# Substitutions in an antibody Fv modelled against an SCP2 domain-containing protein

The target was an SCP2 domain-containing protein from Oceanospirillaceae.

Target sequence: MKKALNNPVGRTLLRGLLKLNAKRYQLKNKNDNEVSEMADLNAIFTEMKSRFNADAAAGTDAVFQYEISDGGEWYVSVQDGGCEVAEGNSGDATVTLRMDSATLEEVMSGETDGMQAFMTGRIQADGDIMLATKLAALFPVA

Starting Fv, numbered sequentially along each chain: VH: QVQLVQSGAEVKKPGASVKVSCKAFGYTFTDSMMHWVRQAPGQGLEWVGWIFNPPGMTRYAQKFQGRVTMTRDTSISTAYMELSRLRSDDTAVYYCARSPLKSNWYLDSWGQGTMVTVSS VL: DIQMTQSPSSVSASVGDRVTIACQASQYIFNNLNWYQQRPGKAPQLLIYKASNLQSGVPSRFSGSGSGTDFTLTINSLQPEDFATYYCQQLNNNILTFGGGTKLEIK

Backbone model:
């Protein structure tokens, strides 16, 4: 079963089979799992960019740094009504969000509300936390 | 200059409630978190919780869950902490403290403290 | 839950001495460790934020170092006004935790 990264369910059968146990095998099969984890995050952040709502971005210039504890660093830059997504550390983040990949997937799928994840400590945030509350409008769940 | 001015000392009986206020000056009140920290006589600092704008999000330390309520009135730049069902071991100085604008996790300005004494 | 171990609980020292105070977190907290000074009868004041950044107006004889789990506050050449209680404070899971404090006394 796919962890719903978007509306289409077509990727579910292939990815769902691997996701539930990927974490348990990562330490034993590090090279393969690291490649798989990077591909998974690339797909997640590519999907996030495709959800970008330019109308909601009016007046917003921000860099959202993601630090995924079991995956890597990615950032999302919202500037001039546009969106850029890239792997790595931006060096100039307006707000930094820390979570594991499971939490990121749950928020992207709508299974878990982002604000709820923040309130329960599953998402740690540092910097302009009020700006982070705009993420749901900038990148709506489909 | 940032300044936090707290309400005056309170003496309460066990089982009562107390509401401490903290009025903020010198910054945009809605752009930061307000934290509450207490200190029993001769003891260390103990974090009670925080409140943040909007819609007035709060998080409380587990030991105060169900007894503490943090609120604010943004029209007068004032934060409040209410502690109910007071016990003698709630006797402490209660501080409000804020984070700098756009940084939420270190407390760069503190109120003068409000002594709350709970005695039978 | 995350625990802070602050040591020593007290230290006696003379004006002019160098003093080091330690804090250890039970989990990795990056640089999310702050230091406060509390003089008797006064509210605490921020000294160091994010492990090593000196707050405006704090004398340069104060310094902070460390990352991860082990952090230190160092006071070079103690002055009479430095005799106070020092607290570390961490952030994890969007909650704050203070260390138990270190009382610095005149020897």

All structures and outcomes were computed predictions, and none was confirmed by experiment.

## Round 1

Heavy-chain N104→S / light-chain N92→Y increased predicted affinity. In CDR-H3, the smaller serine preserved the asparagine's hydrogen bond to the backbone of target G127 and its packing against I129. In CDR-L3, N92 had only grazed target Q124, whereas tyrosine lay against target R98. Aromatic rings pair well with arginine, which may explain the gain, although neither substitution was tested alone. This variant became the parent.

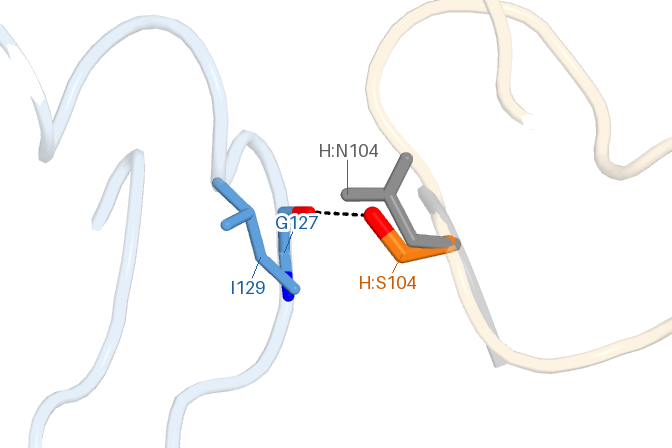
Heavy-chain N104→S beside target G127 and I129, with the old side chain gray, the new one orange and target residues blue. Only one of the repeated predictions is pictured each time, with dashes for its possible hydrogen bonds; the discussion ignores those that don't recur across predictions.

## Round 2

Heavy-chain P55→N / light-chain N32→R was predicted to be strongly favorable. In CDR-L1, N32 had scarcely reached target R98 and D126. Arginine formed a salt bridge with D126 and a hydrogen bond to T96, both on target strands, apparently outweighing the nearby like charge of R98. In CDR-H2, N55 brushed target M115 and M119 where proline had made no lasting contact, and heavy-chain F52 moved from target I129 onto these methionines. Both substitutions were carried forward.

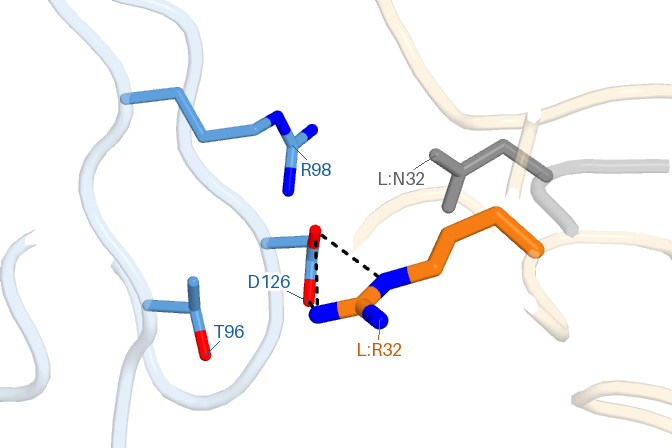
Light-chain N32→R with target T96, R98 and D126.

## Round 3

With light-chain Y92→H / N94→Y, the modelled grip on the target was far worse than the parent's. In the parent, light-chain N94 hydrogen-bonded to the target backbone at F118, I123 and A125, while Y92 engaged target R98. The variant could not be placed reliably, so its contacts were unknown. A bulky tyrosine probably could not reproduce the bonds of a compact amide, and the parent was kept.

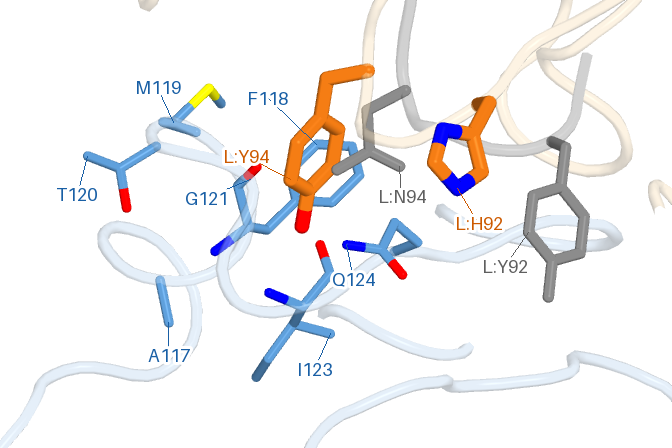
Light-chain Y92→H / N94→Y laid onto the parent's pose near target F118, I123 and Q124.

## Round 4

When heavy-chain N55→R / light-chain R32→N was introduced, the target was predicted to be held much more weakly. Restoring asparagine removed the bonds to target T96 and D126, and light-chain Y92 lost its hold on target R98. Heavy-chain R55 packed against target M115, evidently without compensating. The result was consistent with a need for arginine's reach and charge at light-chain position 32, and the parent stood.

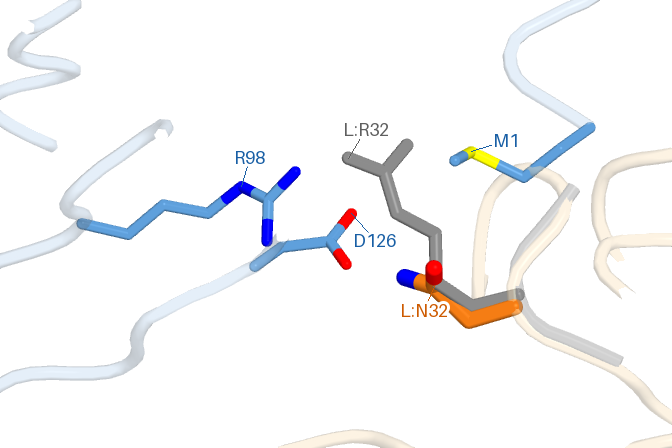
Light-chain R32→N near target R98 and D126.

## Round 5

Following light-chain L91→V / N94→D, expected affinity fell sharply. L91 had been only marginally in contact with target D126, whereas N94 bonded to the target backbone. No dependable binding geometry emerged for the variant, which was set aside. Aspartate resembles asparagine in shape, but its charged side chain cannot donate hydrogen bonds to backbone carbonyls. Together with round 3, this suggested that the amide itself mattered.

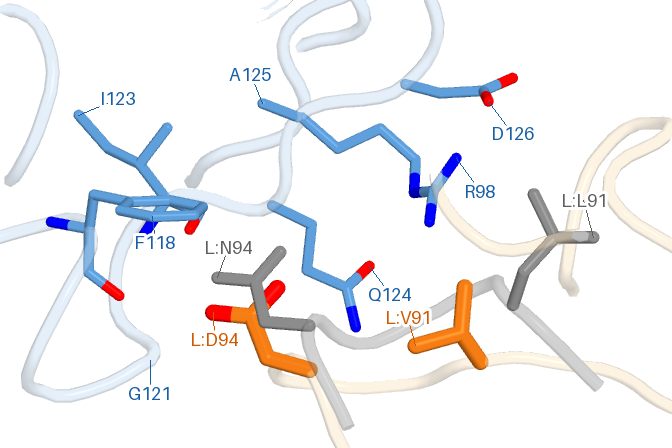
Light-chain L91→V / N94→D with target F118, I123, A125 and D126.

## Round 6

Heavy-chain M33→F / W105→F was computed to be highly unfavorable. W105 had rested against target F118, D126 and I129 and hydrogen-bonded to the backbone of A125, while M33, in CDR-H1, just reached target I129. Phenylalanine is smaller than tryptophan and lacks its ring NH, a plausible cost at position 105. The variant's placement was uncertain, however, and crowding at position 33 remained possible. Neither substitution was retained.

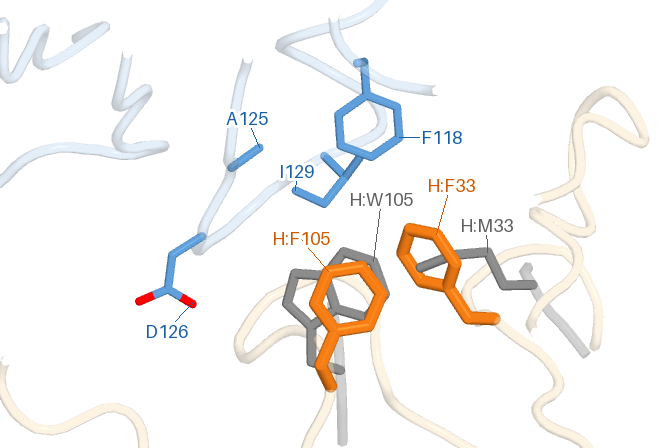
Heavy-chain M33→F / W105→F with target F118, A125, D126 and I129.

## Round 7

With heavy-chain N55→W / K102→E, the Fv was predicted to grip far less well. Tryptophan turned a marginal contact into packing against target M115, M130 and T133, but heavy-chain W50 and F52 lost contact with target M119 and M115, respectively. K102 had lain against target D128 and M130, whereas glutamate only skimmed G127 and D128, perhaps repelled by the aspartate. The parent was unchanged.

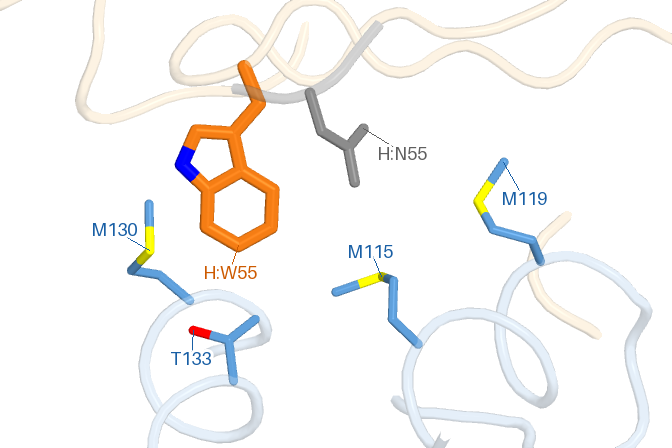
Heavy-chain N55→W among target M115, M119, M130 and T133.

## Round 8

Adopting heavy-chain W50→K / light-chain R32→K was expected to loosen the hold on the target greatly. In the parent, W50 packed against target M119 and R32 linked target T96 and D126, but the variant's modelled complex was too uncertain for comparison. Lysine may have been a poor neighbour for the nonpolar methionine, and at position 32 it kept the charge without arginine's forked hydrogen-bonding group. The pair was dropped.

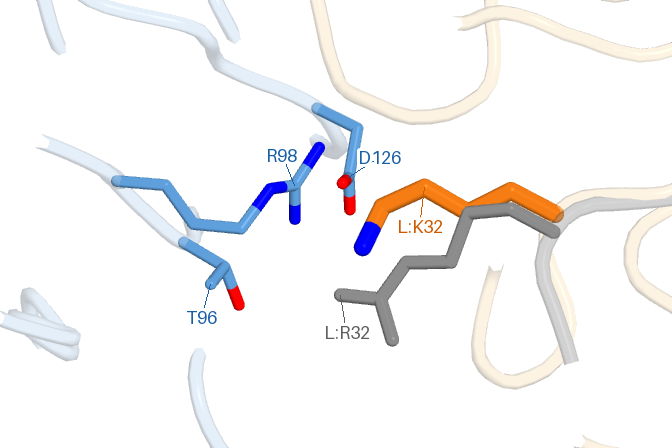
Light-chain R32→K laid onto the parent's pose beside target T96, R98 and D126.

## Round 9

After heavy-chain N55→F / L101→K, predicted affinity decreased steeply. L101 had packed against target M130 and shared a backbone hydrogen bond with I129; lysine exchanged these for a salt bridge with target D128. F55 settled against target M130 and T133, while heavy-chain F52 shifted from target M115 and M119 to I129 and M130. The new charge pair apparently did not offset this rearrangement, and the parent was retained.

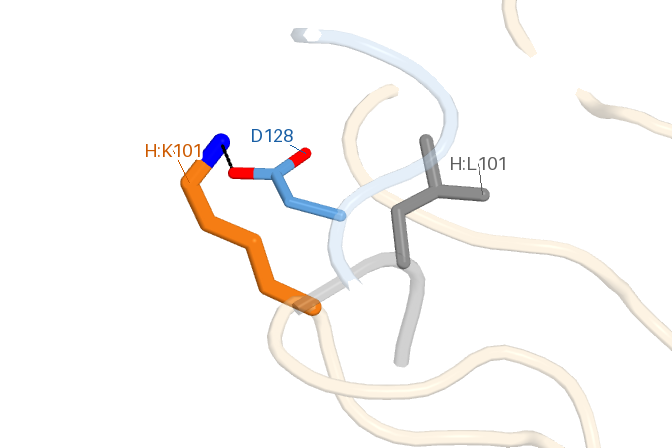
Heavy-chain L101→K beside target D128.

## Round 10

The prediction for heavy-chain S103→L / light-chain Y92→S was strongly unfavorable. Heavy-chain position 103 only brushed target G127 with either side chain. Light-chain S92, however, lost the tyrosine's contacts with target R98, and light-chain R32 lost its bonds to target T96 and D126. As in round 4, the contacts of positions 32 and 92 failed together, suggesting mutual support. The variant was not taken further.

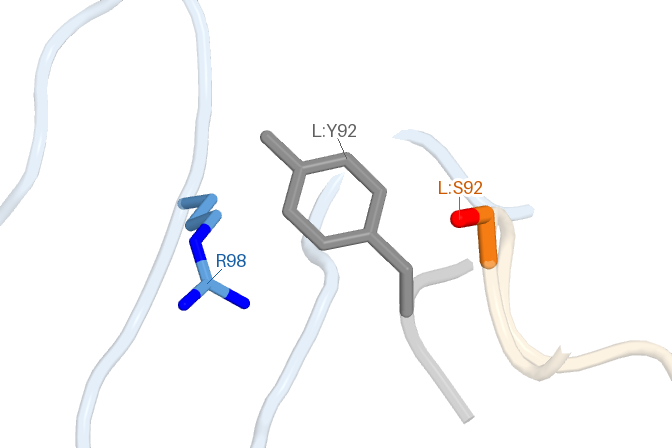
Light-chain Y92→S beside target R98.

## Round 11

With heavy-chain L101→I / S103→T, the computed grip was much poorer. Isoleucine still packed against target M130 but lacked the backbone hydrogen bond to I129, and position 103 stayed peripheral. Heavy-chain F52 again left target M115 and M119. Both new side chains branch close to the backbone, which may have altered the conformation of CDR-H3 despite their conservative chemistry. The parent remained in place.

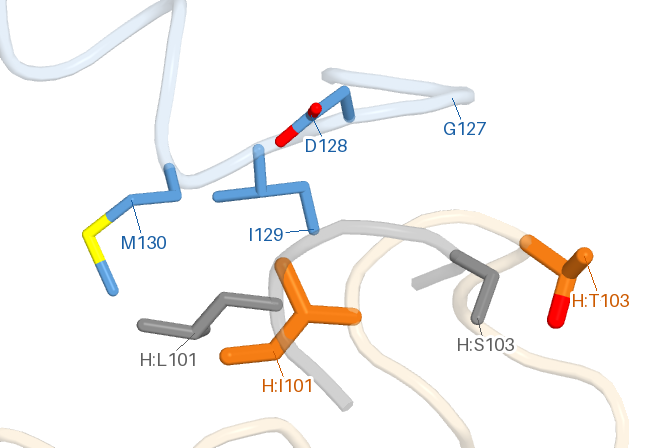
Heavy-chain L101→I / S103→T with target G127, D128, I129 and M130.

## Round 12

Once heavy-chain M57→F / light-chain F30→N was introduced, the target was predicted to be held more tightly. F57 packed against target M119, as methionine had. Light-chain N30 lightly touched target E67, where phenylalanine had made no persistent contact. A rigid ring may have suited M119 better, but these small contact changes did not clearly explain the gain. Both substitutions entered the parent.

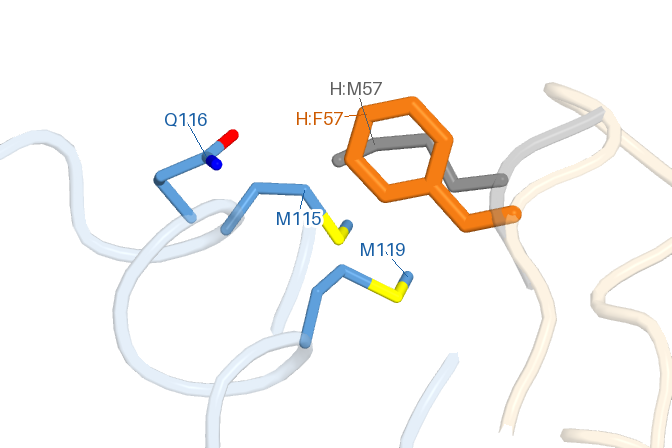
Heavy-chain M57→F with target M115, Q116 and M119.

## Round 13

Heavy-chain F52→V / K102→R greatly reduced expected affinity relative to the new parent. F52 had covered M115, F118 and M119 on a target helix, whereas valine made no stable contact, and heavy-chain W50 also parted from M119. Arginine preserved the lysine's charge and its packing against target D128. Loss of the aromatic ring was therefore the likelier cause, and the variant was discarded.

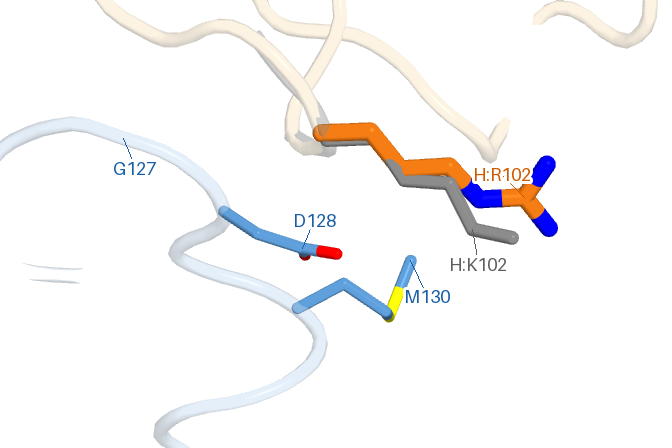
Heavy-chain K102→R with target G127, D128 and M130.

## Round 14

Heavy-chain S104→N / light-chain R32→Y was modelled as very unfavorable. N104 gained a hydrogen bond to the backbone of target A125 and still bonded to G127, but lost the serine's backbone-to-backbone pairing there. Y32 lay against target R98 and D126, yet supplied neither the salt bridge nor the bond to T96. Packing seemingly could not replace these polar interactions, and the parent was kept.

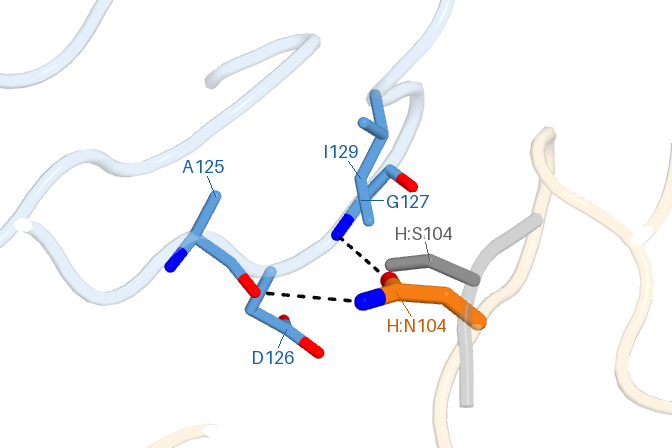
Heavy-chain S104→N with target A125, D126, G127 and I129.

## Round 15

With heavy-chain K102→N / S104→Y, the predicted grip was far weaker. N102 barely reached target D128, against which lysine had packed. Y104 contacted target D126 but gave up the serine's interactions with G127 and I129. The bond from heavy-chain W105 to target A125 and the salt bridge from light-chain K50 to target D126 also disappeared, suggesting that tyrosine crowded its neighbours. Neither substitution was carried forward.

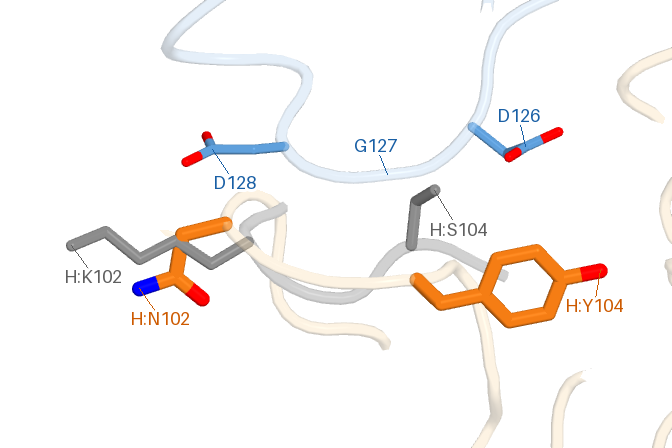
Heavy-chain K102→N / S104→Y with target D126, G127 and D128.

## The resulting design and the target's preferences

The best design came from round 12 and was predicted to bind far better than the starting Fv. It carried heavy-chain P55→N / M57→F / N104→S and light-chain F30→N / N32→R / N92→Y.

Final Fv: VH: QVQLVQSGAEVKKPGASVKVSCKAFGYTFTDSMMHWVRQAPGQGLEWVGWIFNPNGFTRYAQKFQGRVTMTRDTSISTAYMELSRLRSDDTAVYYCARSPLKSSWYLDSWGQGTMVTVSS VL: DIQMTQSPSSVSASVGDRVTIACQASQYINNRLNWYQQRPGKAPQLLIYKASNLQSGVPSRFSGSGSGTDFTLTINSLQPEDFATYYCQQLYNNILTFGGGTKLEIK

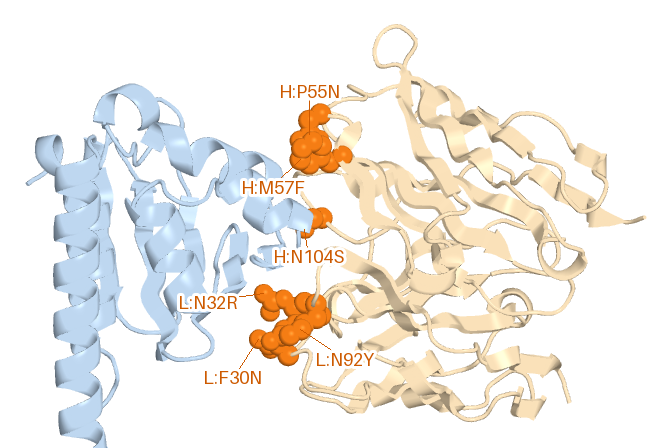
The final complex, with the target pale blue, the binder pale orange and side chains differing from the start as orange spheres.

Because substitutions came in pairs, preferences at single positions remained inferences. Against target M115, F118 and M119, the predictions favored aromatic side chains at heavy-chain W50, F52 and F57. Along the exposed target backbone, they favored well-placed hydrogen bonds: the amide of light-chain N94, the tryptophan at heavy-chain 105, a small serine at heavy-chain 104, and the backbone of heavy-chain L101, whose side chain met target M130. On the target strands, they favored positive charge from light-chain R32 and K50 at D126, with the ring of light-chain Y92 against target R98.

The predictions disfavored pairs that replaced light-chain R32 or N94, shrank the contacting aromatics, enlarged heavy-chain positions 55 or 104, altered heavy-chain residues 101 to 103, or placed an acid near target D128. Added contacts were not enough when the existing backbone bonds and aromatic packing were disturbed.